# Designing a nanobody against a bacterial acyl carrier protein

Target, acyl carrier protein: MSAVDAPASRLTPPVSERVRKIIASVIEVEIERVTDDAYLGVDLGADVLDQVELEVEIEDEFDVRFADDEFEIKRQTRVCDVIAQVQRKLAEGR

Starting nanobody: DVQLVESGGGLVQPGGSLRLSCAASESIAGINKLAWYRQGPGEQRELVAVIFSDGSTGYADSVKGRFTISRDNAKNMVYLLMSNLRPEDTAVYYCNRVNYEPWGQGTQVTVSS

Folding the sequences together gives this model.
């Protein structure tokens, strides 16, 4: 079960890695700061505009559409909470 | 379906003010997120301000304290009040729903000494 046993099967990074990269890009912080337990607001400095941009970028990356109030980012939202919302949406087959 | 038409742009001196208007062809009362974007020469379109149906707002750092977004659901209007304008605010300004296309023609704002 080494990486060489799965030719081309490793073309897509895990959902968590893809979400963390989007968070780092939108908020403009180093990827190393985007840890699972980091709060988007107080730890990473996300504001209301970042909240809107994160939703859009995630929809584009994963080819999903969130309903108007489905994807929520609050002061105490952690990186892991964002990842869980995306994983839940993908499990719905969207 | 909903068409949004921008107006109110023009040529203004640095330090001046303008109010942009956005007229919707249909009711905006059911639209949660309405926004102003801008695109400067040779730049990508960027989100400048957003207003939610509950009245909460968000702004790009470059315009905080100088720009105010508002909405009037009864008149189907969205506004952007721009004050203390700077040359770097020069752009075509667009009003749209977040995550929707197509874009309107925009309204040109030019801040020049």
């Amino acid at each position: 079960m080494s990486a060489v046993d799965a030719p081309a099967s490793r073309l897509t990074p895990p959902v968590s890695e893809r979400v963390r990269k989007i968070i780092a890009s939108v908020i403009e912080v180093e990827i190393e700061r985007v840890t699972d337990d980091a709060y988007l607001g107080v730890d990473l400095g996300a504001d209301v505009l970042d909240q809107v941009e994160l939703e859009v970028e995630i929809e584009d990356e994963f080819d999903v559409r969130f309903a108007d109030d489905e994807f929520e980012i609050k002061r105490q939202t952690r990186v892991c909470d964002v990842i869980a919302q995306v994983q839940r949406k993908l499990a719905e087959g969207r | 379906d909903v068409q949004l038409v921008e107006s109110g742009g023009g040529l203004v001196q640095p330090g001046g003010s303008l109010r942009l208007s956005c007229a919707a062809s249909e009711s905006i009362a059911g639209i949660n997120k309405l926004a102003w974007y801008r695109q400067g020469p040779g730049e990508q379109r960027e989100l400048v301000a957003v207003i939610f149906s509950d009245g909460s707002t968000g702004y790009a750092d470059s315009v905080k304290g100088r720009f105010t977004i508002s909405r009037d659901n009864a008149k189907n209007m969205v506004y952007l009040l721009m004050s203390n304008l700077r040359p770097e605010d020069t752009a075509v300004y667009y009003c749209n729903r977040v995550n929707y296309e197509p874009w309107g023609q925009g309204t040109q704002v030019t801040v020049s000494s």

The site combines hydrophobic target residues V48, L49, V52 and V56 with helical acids E53, E55, E59 and D60 and loop residues D47, R65, D68 and D69. All structures and binding outcomes here are computed, not measured.

Numbering is sequential along each chain, without an antibody scheme. Each step changes the nanobody and is compared with the reference, the best design so far.

## CDR1 and CDR2

Step 1. CDR1 residue I31 has no steady target contact. Does I31L reduce affinity?

Prediction: No, it stays about the same. Leucine makes no steady contact either, and the change is not kept.

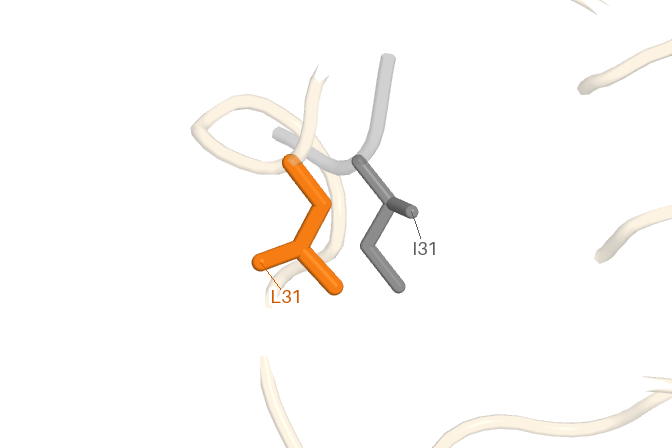
I31L, with no target residue nearby; close-ups show old side chains gray, new ones orange and target residues blue. The close-ups each come from a single predicted structure, whose polar contacts are dashed; a bond that most other predictions lack is treated as absent in the text.

Step 2. N32, in CDR1, only grazes target D68. Is the N32H variant worse at binding than the reference?

Prediction: No, it is better. Histidine packs against D68, its ring probably offering more surface than the small amide. This becomes the reference.

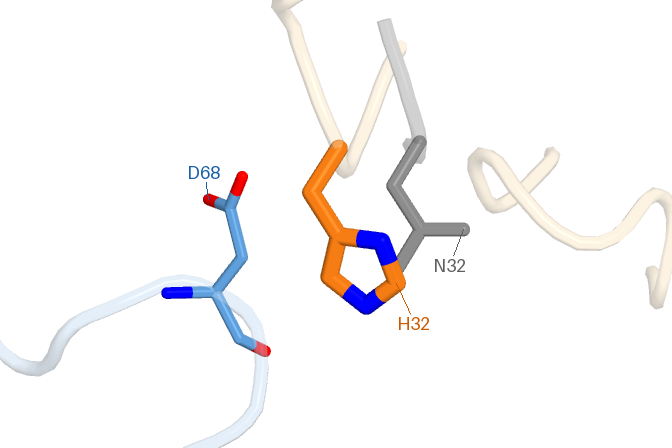
N32H beside target D68.

Step 3. In CDR2, V50 rests on target V52, F52 covers target V48 and V52, and Y59 brushes L49. How does V50T/F52W/Y59F rate?

Prediction: Very harmful, most likely. No reliable complex emerges. Added polarity at 50 or bulk at 52 may disturb hydrophobic packing, but neither is isolated.

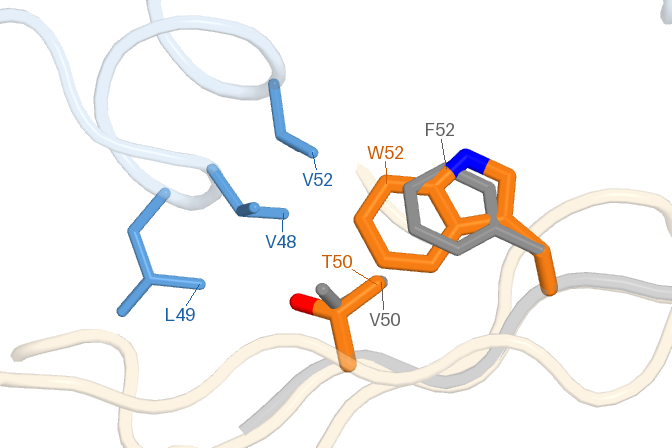
F52W and V50T laid onto the earlier pose, near target V48, L49 and V52.

## CDR3 position 99 and CDR2 position 59

Step 4. N99, in CDR3, packs against target V56 and hydrogen-bonds to E59 and D60. Is N99L a help, a hindrance or neither?

Prediction: A hindrance. Leucine touches E55, V56 and E59 but cannot form those hydrogen bonds, and binder F52 loses target V52. Extra packing seems poor compensation for leaving two acids unpartnered.

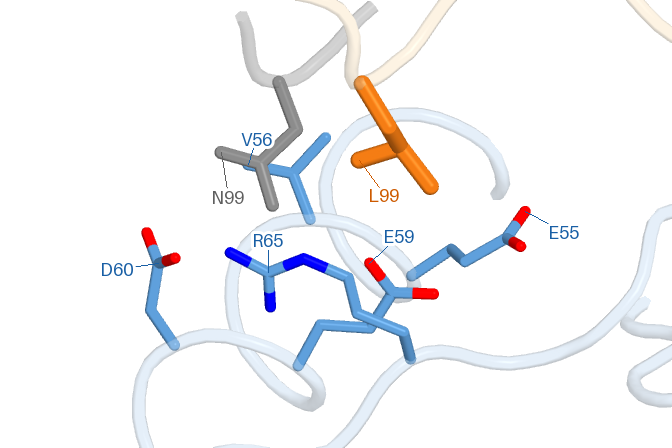
N99L among target E55, V56, E59, D60 and R65.

Step 5. Y59 lies at the fringe of target L49. Does Y59F alone reduce affinity?

Prediction: No, it changes little. Phenylalanine skims L49 too, so the hydroxyl appears dispensable. Binder H32 gains a backbone hydrogen bond to D68, but the reference stands.

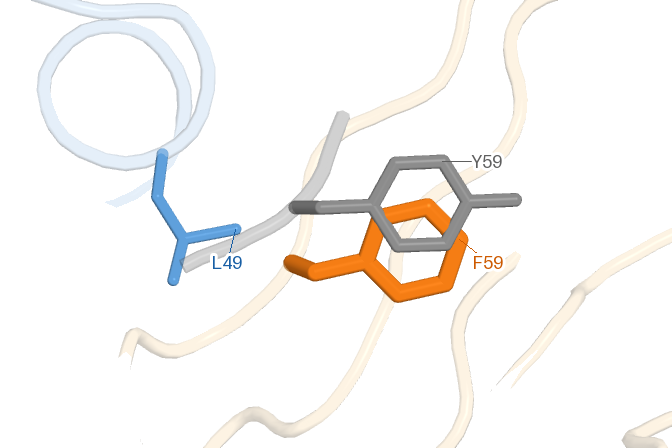
Y59F beside target L49.

Step 6. N99 still contacts target V56, E59 and D60. Is the N99M variant worse at binding than the reference?

Prediction: Yes, it is worse. Methionine packs against V56 and E59 but, like leucine, forfeits both hydrogen bonds, the likely cause. Binder H32 also trades its D68 packing for a backbone hydrogen bond.

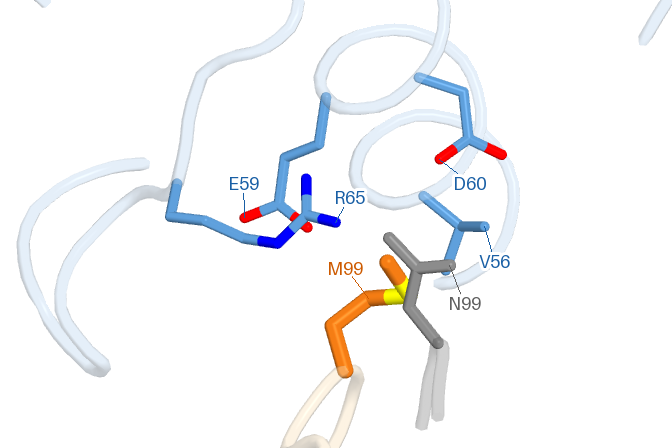
N99M near target V56, E59, D60 and R65.

Step 7. Given asparagine's hydrogen bonds to target E59 and D60, how does N99H rate?

Prediction: Beneficial, most likely. Histidine keeps both bonds while packing against V56, E59 and R65, and framework L47 gains target E53. A ring that can also donate hydrogen bonds seems to suit this partly hydrophobic, partly acidic spot. N32H/N99H is now the reference.

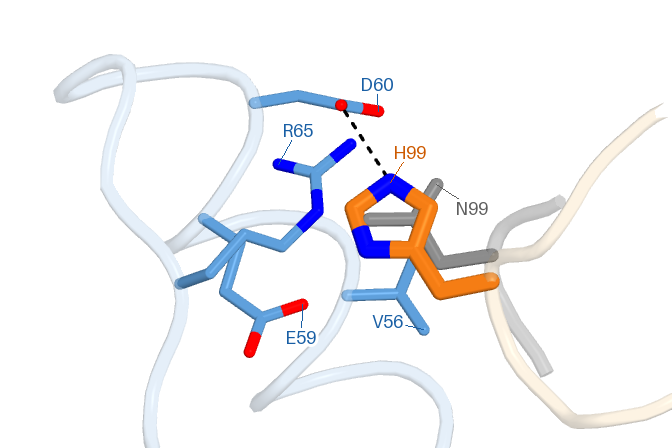
N99H near target V56, E59, D60 and R65.

## Across the binding face

Step 8. Binder F52 covers target V48 and V52. Is F52L a help, a hindrance or neither?

Prediction: Neither, really. Leucine holds only V48, and binder L47 loses target V52 and E53. Possibly in compensation, binder R97 forms a salt bridge with D68, and binder D61 no longer sits near the like-charged D47. F52 stays.

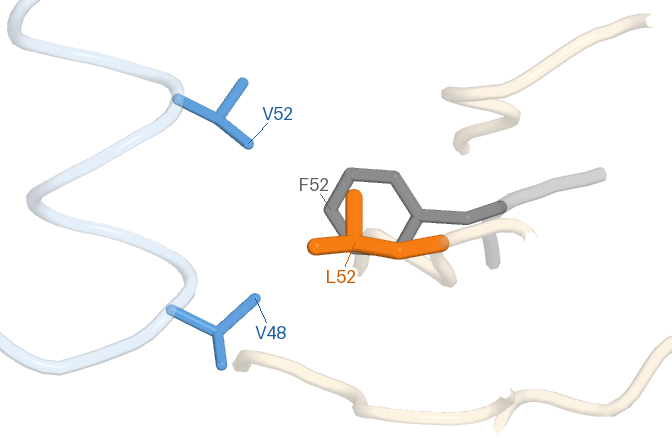
F52L beside target V48 and V52.

Step 9. CDR1's K33 forms a salt bridge with target E55, F52 covers the two valines, and CDR2's G58 grazes V48 and L49. Does K33E/F52L/G58I reduce affinity?

Prediction: Yes, sharply, leaving no dependable binding geometry. Since F52L alone is tolerated, suspicion falls on an acid facing E55, bulk at 58, or both.

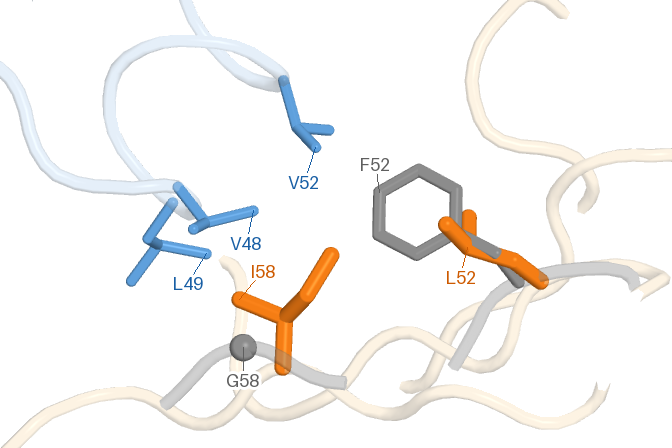
G58I and F52L near target V48, L49 and V52.

Step 10. T57, in CDR2, hardly reaches target V48. Is the T57A variant worse at binding than the reference?

Prediction: No, it is about equivalent. Alanine's contact is just as marginal, suggesting that threonine contributes little. The change is dropped.

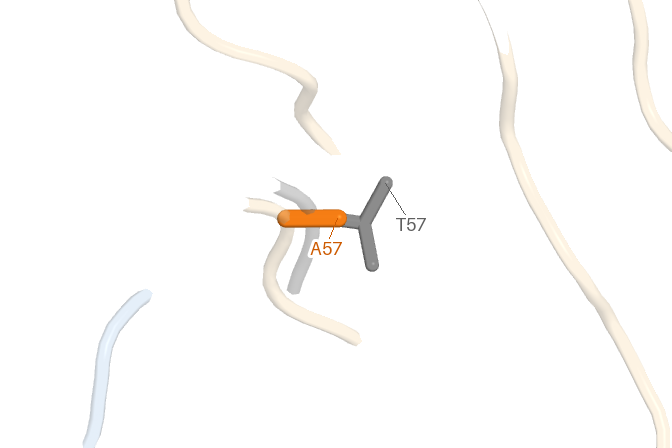
T57A, with no target residue close enough to draw.

Step 11. H32 packs against target D68, V50 against L49 and V52, and F52 against V48 and V52. How does H32R/V50N/F52W rate?

Prediction: Very harmful, most likely, with no convincing placement on the target. Arginine might suit an acidic loop, but as in step 3, it is hard to assign blame with a polar 50 and a bulky 52 arriving together.

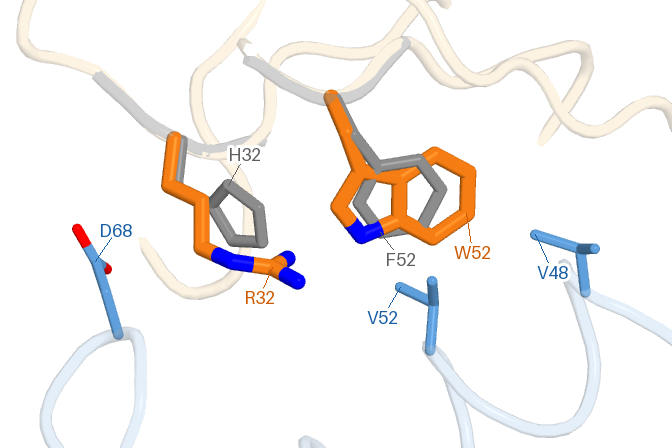
H32R and F52W laid onto the earlier pose, near target V48, V52 and D68.

Step 12. G30, in CDR1, only brushes target D68. Is G30D a help, a hindrance or neither?

Prediction: Neither, really. Aspartate also stays peripheral, perhaps too distant for repulsion to matter. The reference is unchanged.

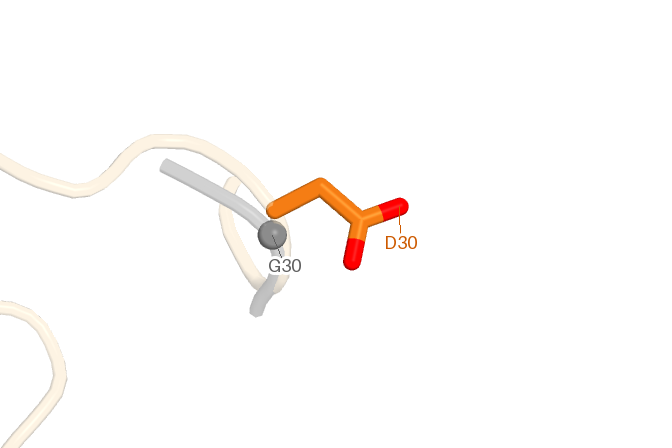
G30D, with no target residue close enough to draw.

Step 13. F52 and G58 adjoin target V48, while H99 packs against V56, E59 and R65 and hydrogen-bonds to E59 and D60. Does F52V/G58I/H99E reduce affinity?

Prediction: Yes, greatly, and the complex cannot be modelled reliably. Glutamate would face two acids, valine shortens the reach at 52, and isoleucine could crowd 58. Any might contribute.

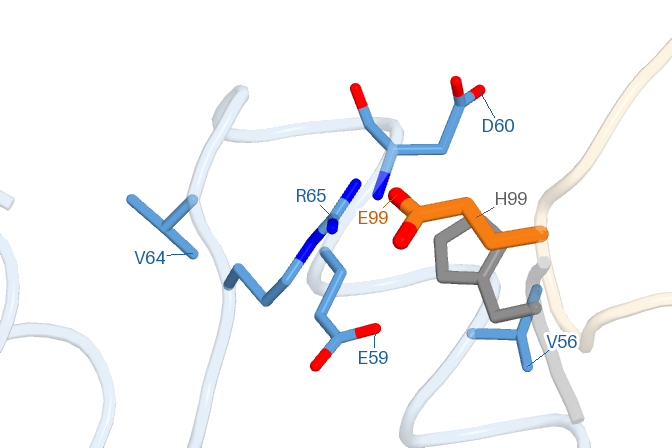
H99E near target V56, E59, D60, V64 and R65.

Step 14. Binder F52 lies against target V48 and V52. Is the F52H variant worse at binding than the reference?

Prediction: Yes, it is worse. Histidine retains only V48, and binder L47 loses target V52 and E53, though H32 gains a backbone hydrogen bond to D68. Leucine sheds the same packing harmlessly, so histidine's polarity is a plausible cause.

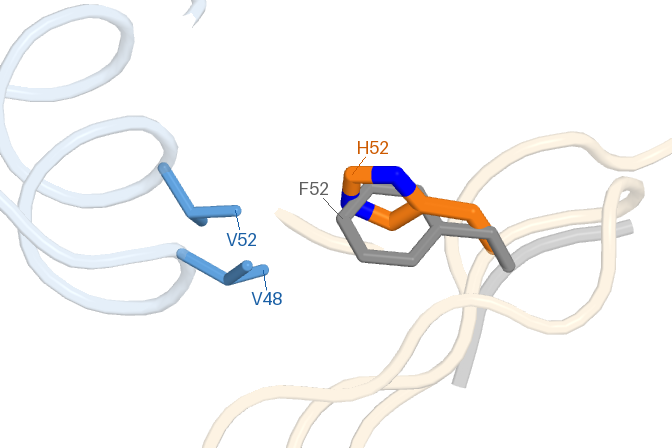
F52H beside target V48 and V52.

Step 15. G58 makes only glancing contact with target V48 and L49. How does G58S rate?

Prediction: Very harmful, most likely. This single change leaves no trustworthy complex. Glycine may allow a close approach to the helix, or a backbone shape that serine disfavors. It also makes G58I a strong suspect in steps 9 and 13.

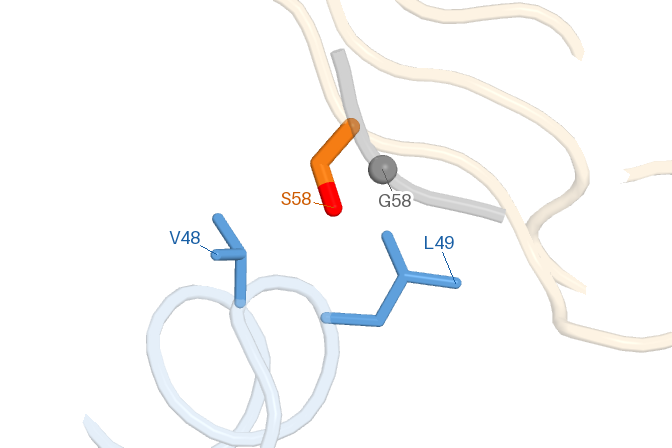
G58S beside target V48 and L49.

Step 16. G30 brushes target D68, F52 covers V48 and V52, and CDR3's E101 has no steady contact. Is G30D/F52L/E101D a help, a hindrance or neither?

Prediction: A help, and the new reference. D30 stays peripheral, L52 holds V48, and D101 still lacks steady contact. Binder H32 gains D69 packing, and both H32 and K33 gain backbone-mediated hydrogen bonds with D68. Binder L47 loses target V52 and E53, while D61 sheds its unfavorable closeness to D47.

A firmer grip on the acidic loop may explain the gain. G30D and F52L are each neutral alone and E101D is never isolated, so no single change earns the credit.

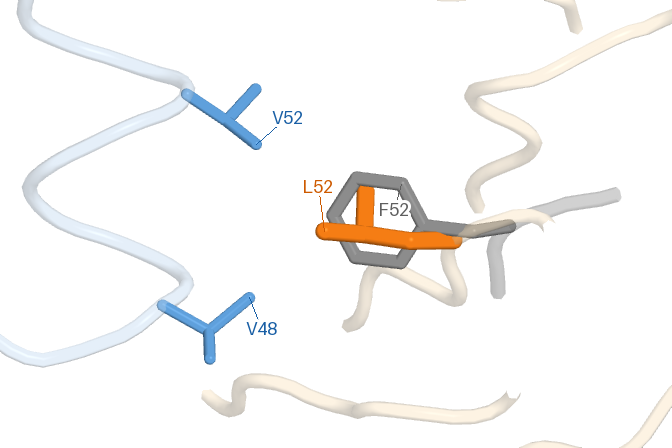
F52L, one of the three changes, beside target V48 and V52.

Step 17. H99 now packs against target V56 and E59 and hydrogen-bonds to E59 and D60. Does H99G reduce affinity?

Prediction: Yes, severely. Glycine merely grazes R65, while binder H32 loses D69 and K33 loses its bond to the D68 backbone. Removing both packing and hydrogen bonds at 99 apparently loosens neighboring contacts too.

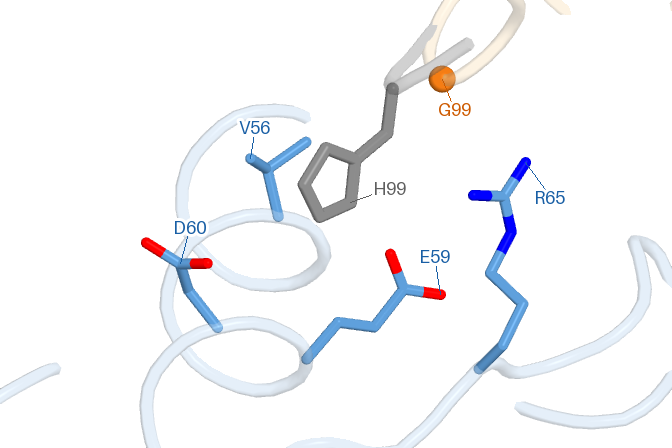
H99G near target V56, E59, D60 and R65.

Step 18. D30 skims target D68, G58 skims V48 and L49, and Y59 skims L49. Is the D30E/G58Y/Y59R variant worse at binding than the reference?

Prediction: Yes, far worse, with no credible docking. Given G58S, tyrosine at 58 could suffice to explain this, though the other changes may contribute.

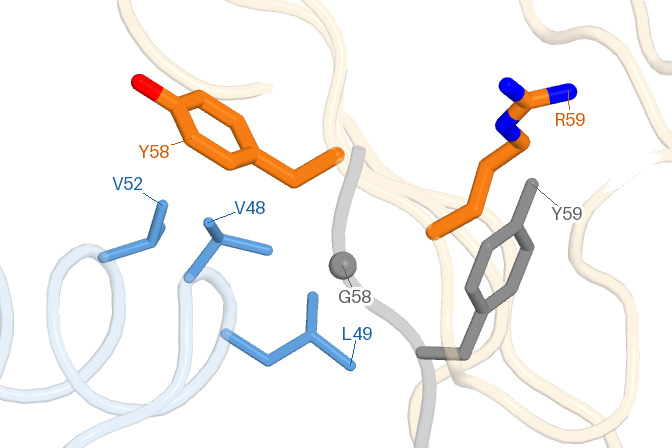
G58Y and Y59R near target V48, L49 and V52.

Step 19. L52 packs against target V48, with G58 and Y59 at the edge of L49. How does L52V/G58I/Y59H rate?

Prediction: Very harmful, most likely. Again no reliable arrangement emerges. Losing G58 is the likeliest cause, which leaves the effects of L52V and Y59H unresolved.

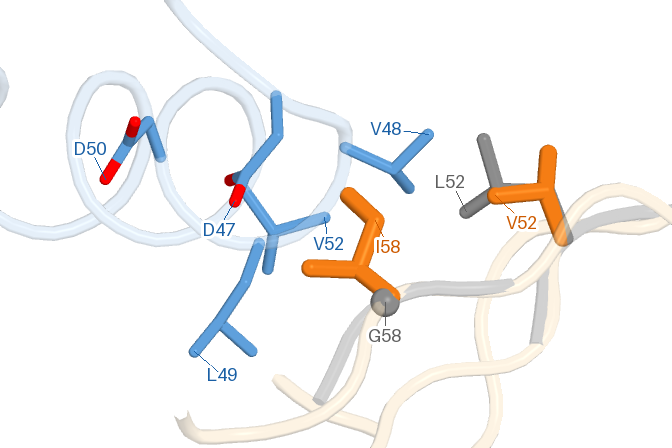
G58I and L52V laid onto the earlier pose, near target D47, V48, L49, D50 and V52.

## What the target wants

The best design comes from step 16 and carries G30D/N32H/F52L/N99H/E101D. It is predicted to bind far better than the start, with moderate confidence in the modelled interface.

Final nanobody: DVQLVESGGGLVQPGGSLRLSCAASESIADIHKLAWYRQGPGEQRELVAVILSDGSTGYADSVKGRFTISRDNAKNMVYLLMSNLRPEDTAVYYCNRVHYDPWGQGTQVTVSS

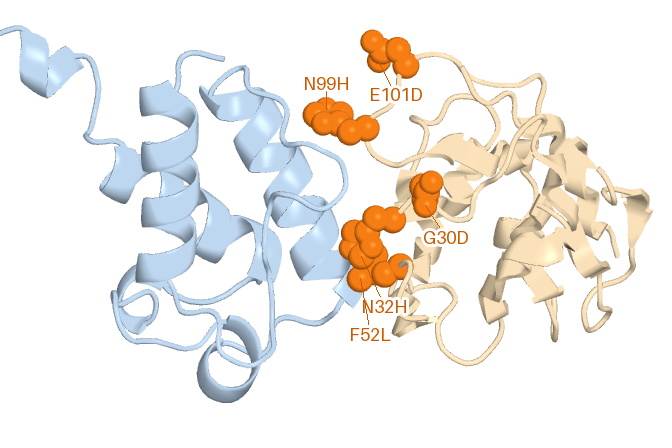
The final complex, with the target pale blue, the binder pale orange and changed side chains as orange spheres.

The predictions favor a hydrophobic center. Binder L47, V50, L52 and V98 cover target V48, L49 and V52, with leucine or phenylalanine both suiting binder position 52.

Around it, they favor hydrogen-bond donors and positive charges facing the target's acids. Binder H99 packs against V56 and bonds to E59 and D60, while H32 rests on D68 and D69. Binder K33 forms salt bridges with E55 and D68, and framework K64 with D47, though neither lysine is tested alone. Peripheral positions 30, 31, 57 and 59 tolerate the single changes tried.

The predictions argue against replacing G58, putting histidine at 52, or using a nonpolar residue or glycine at 99. Acids at 33 or 99, polar residues at 50, and tryptophan or valine at 52 also look risky, but that evidence comes only from combined changes.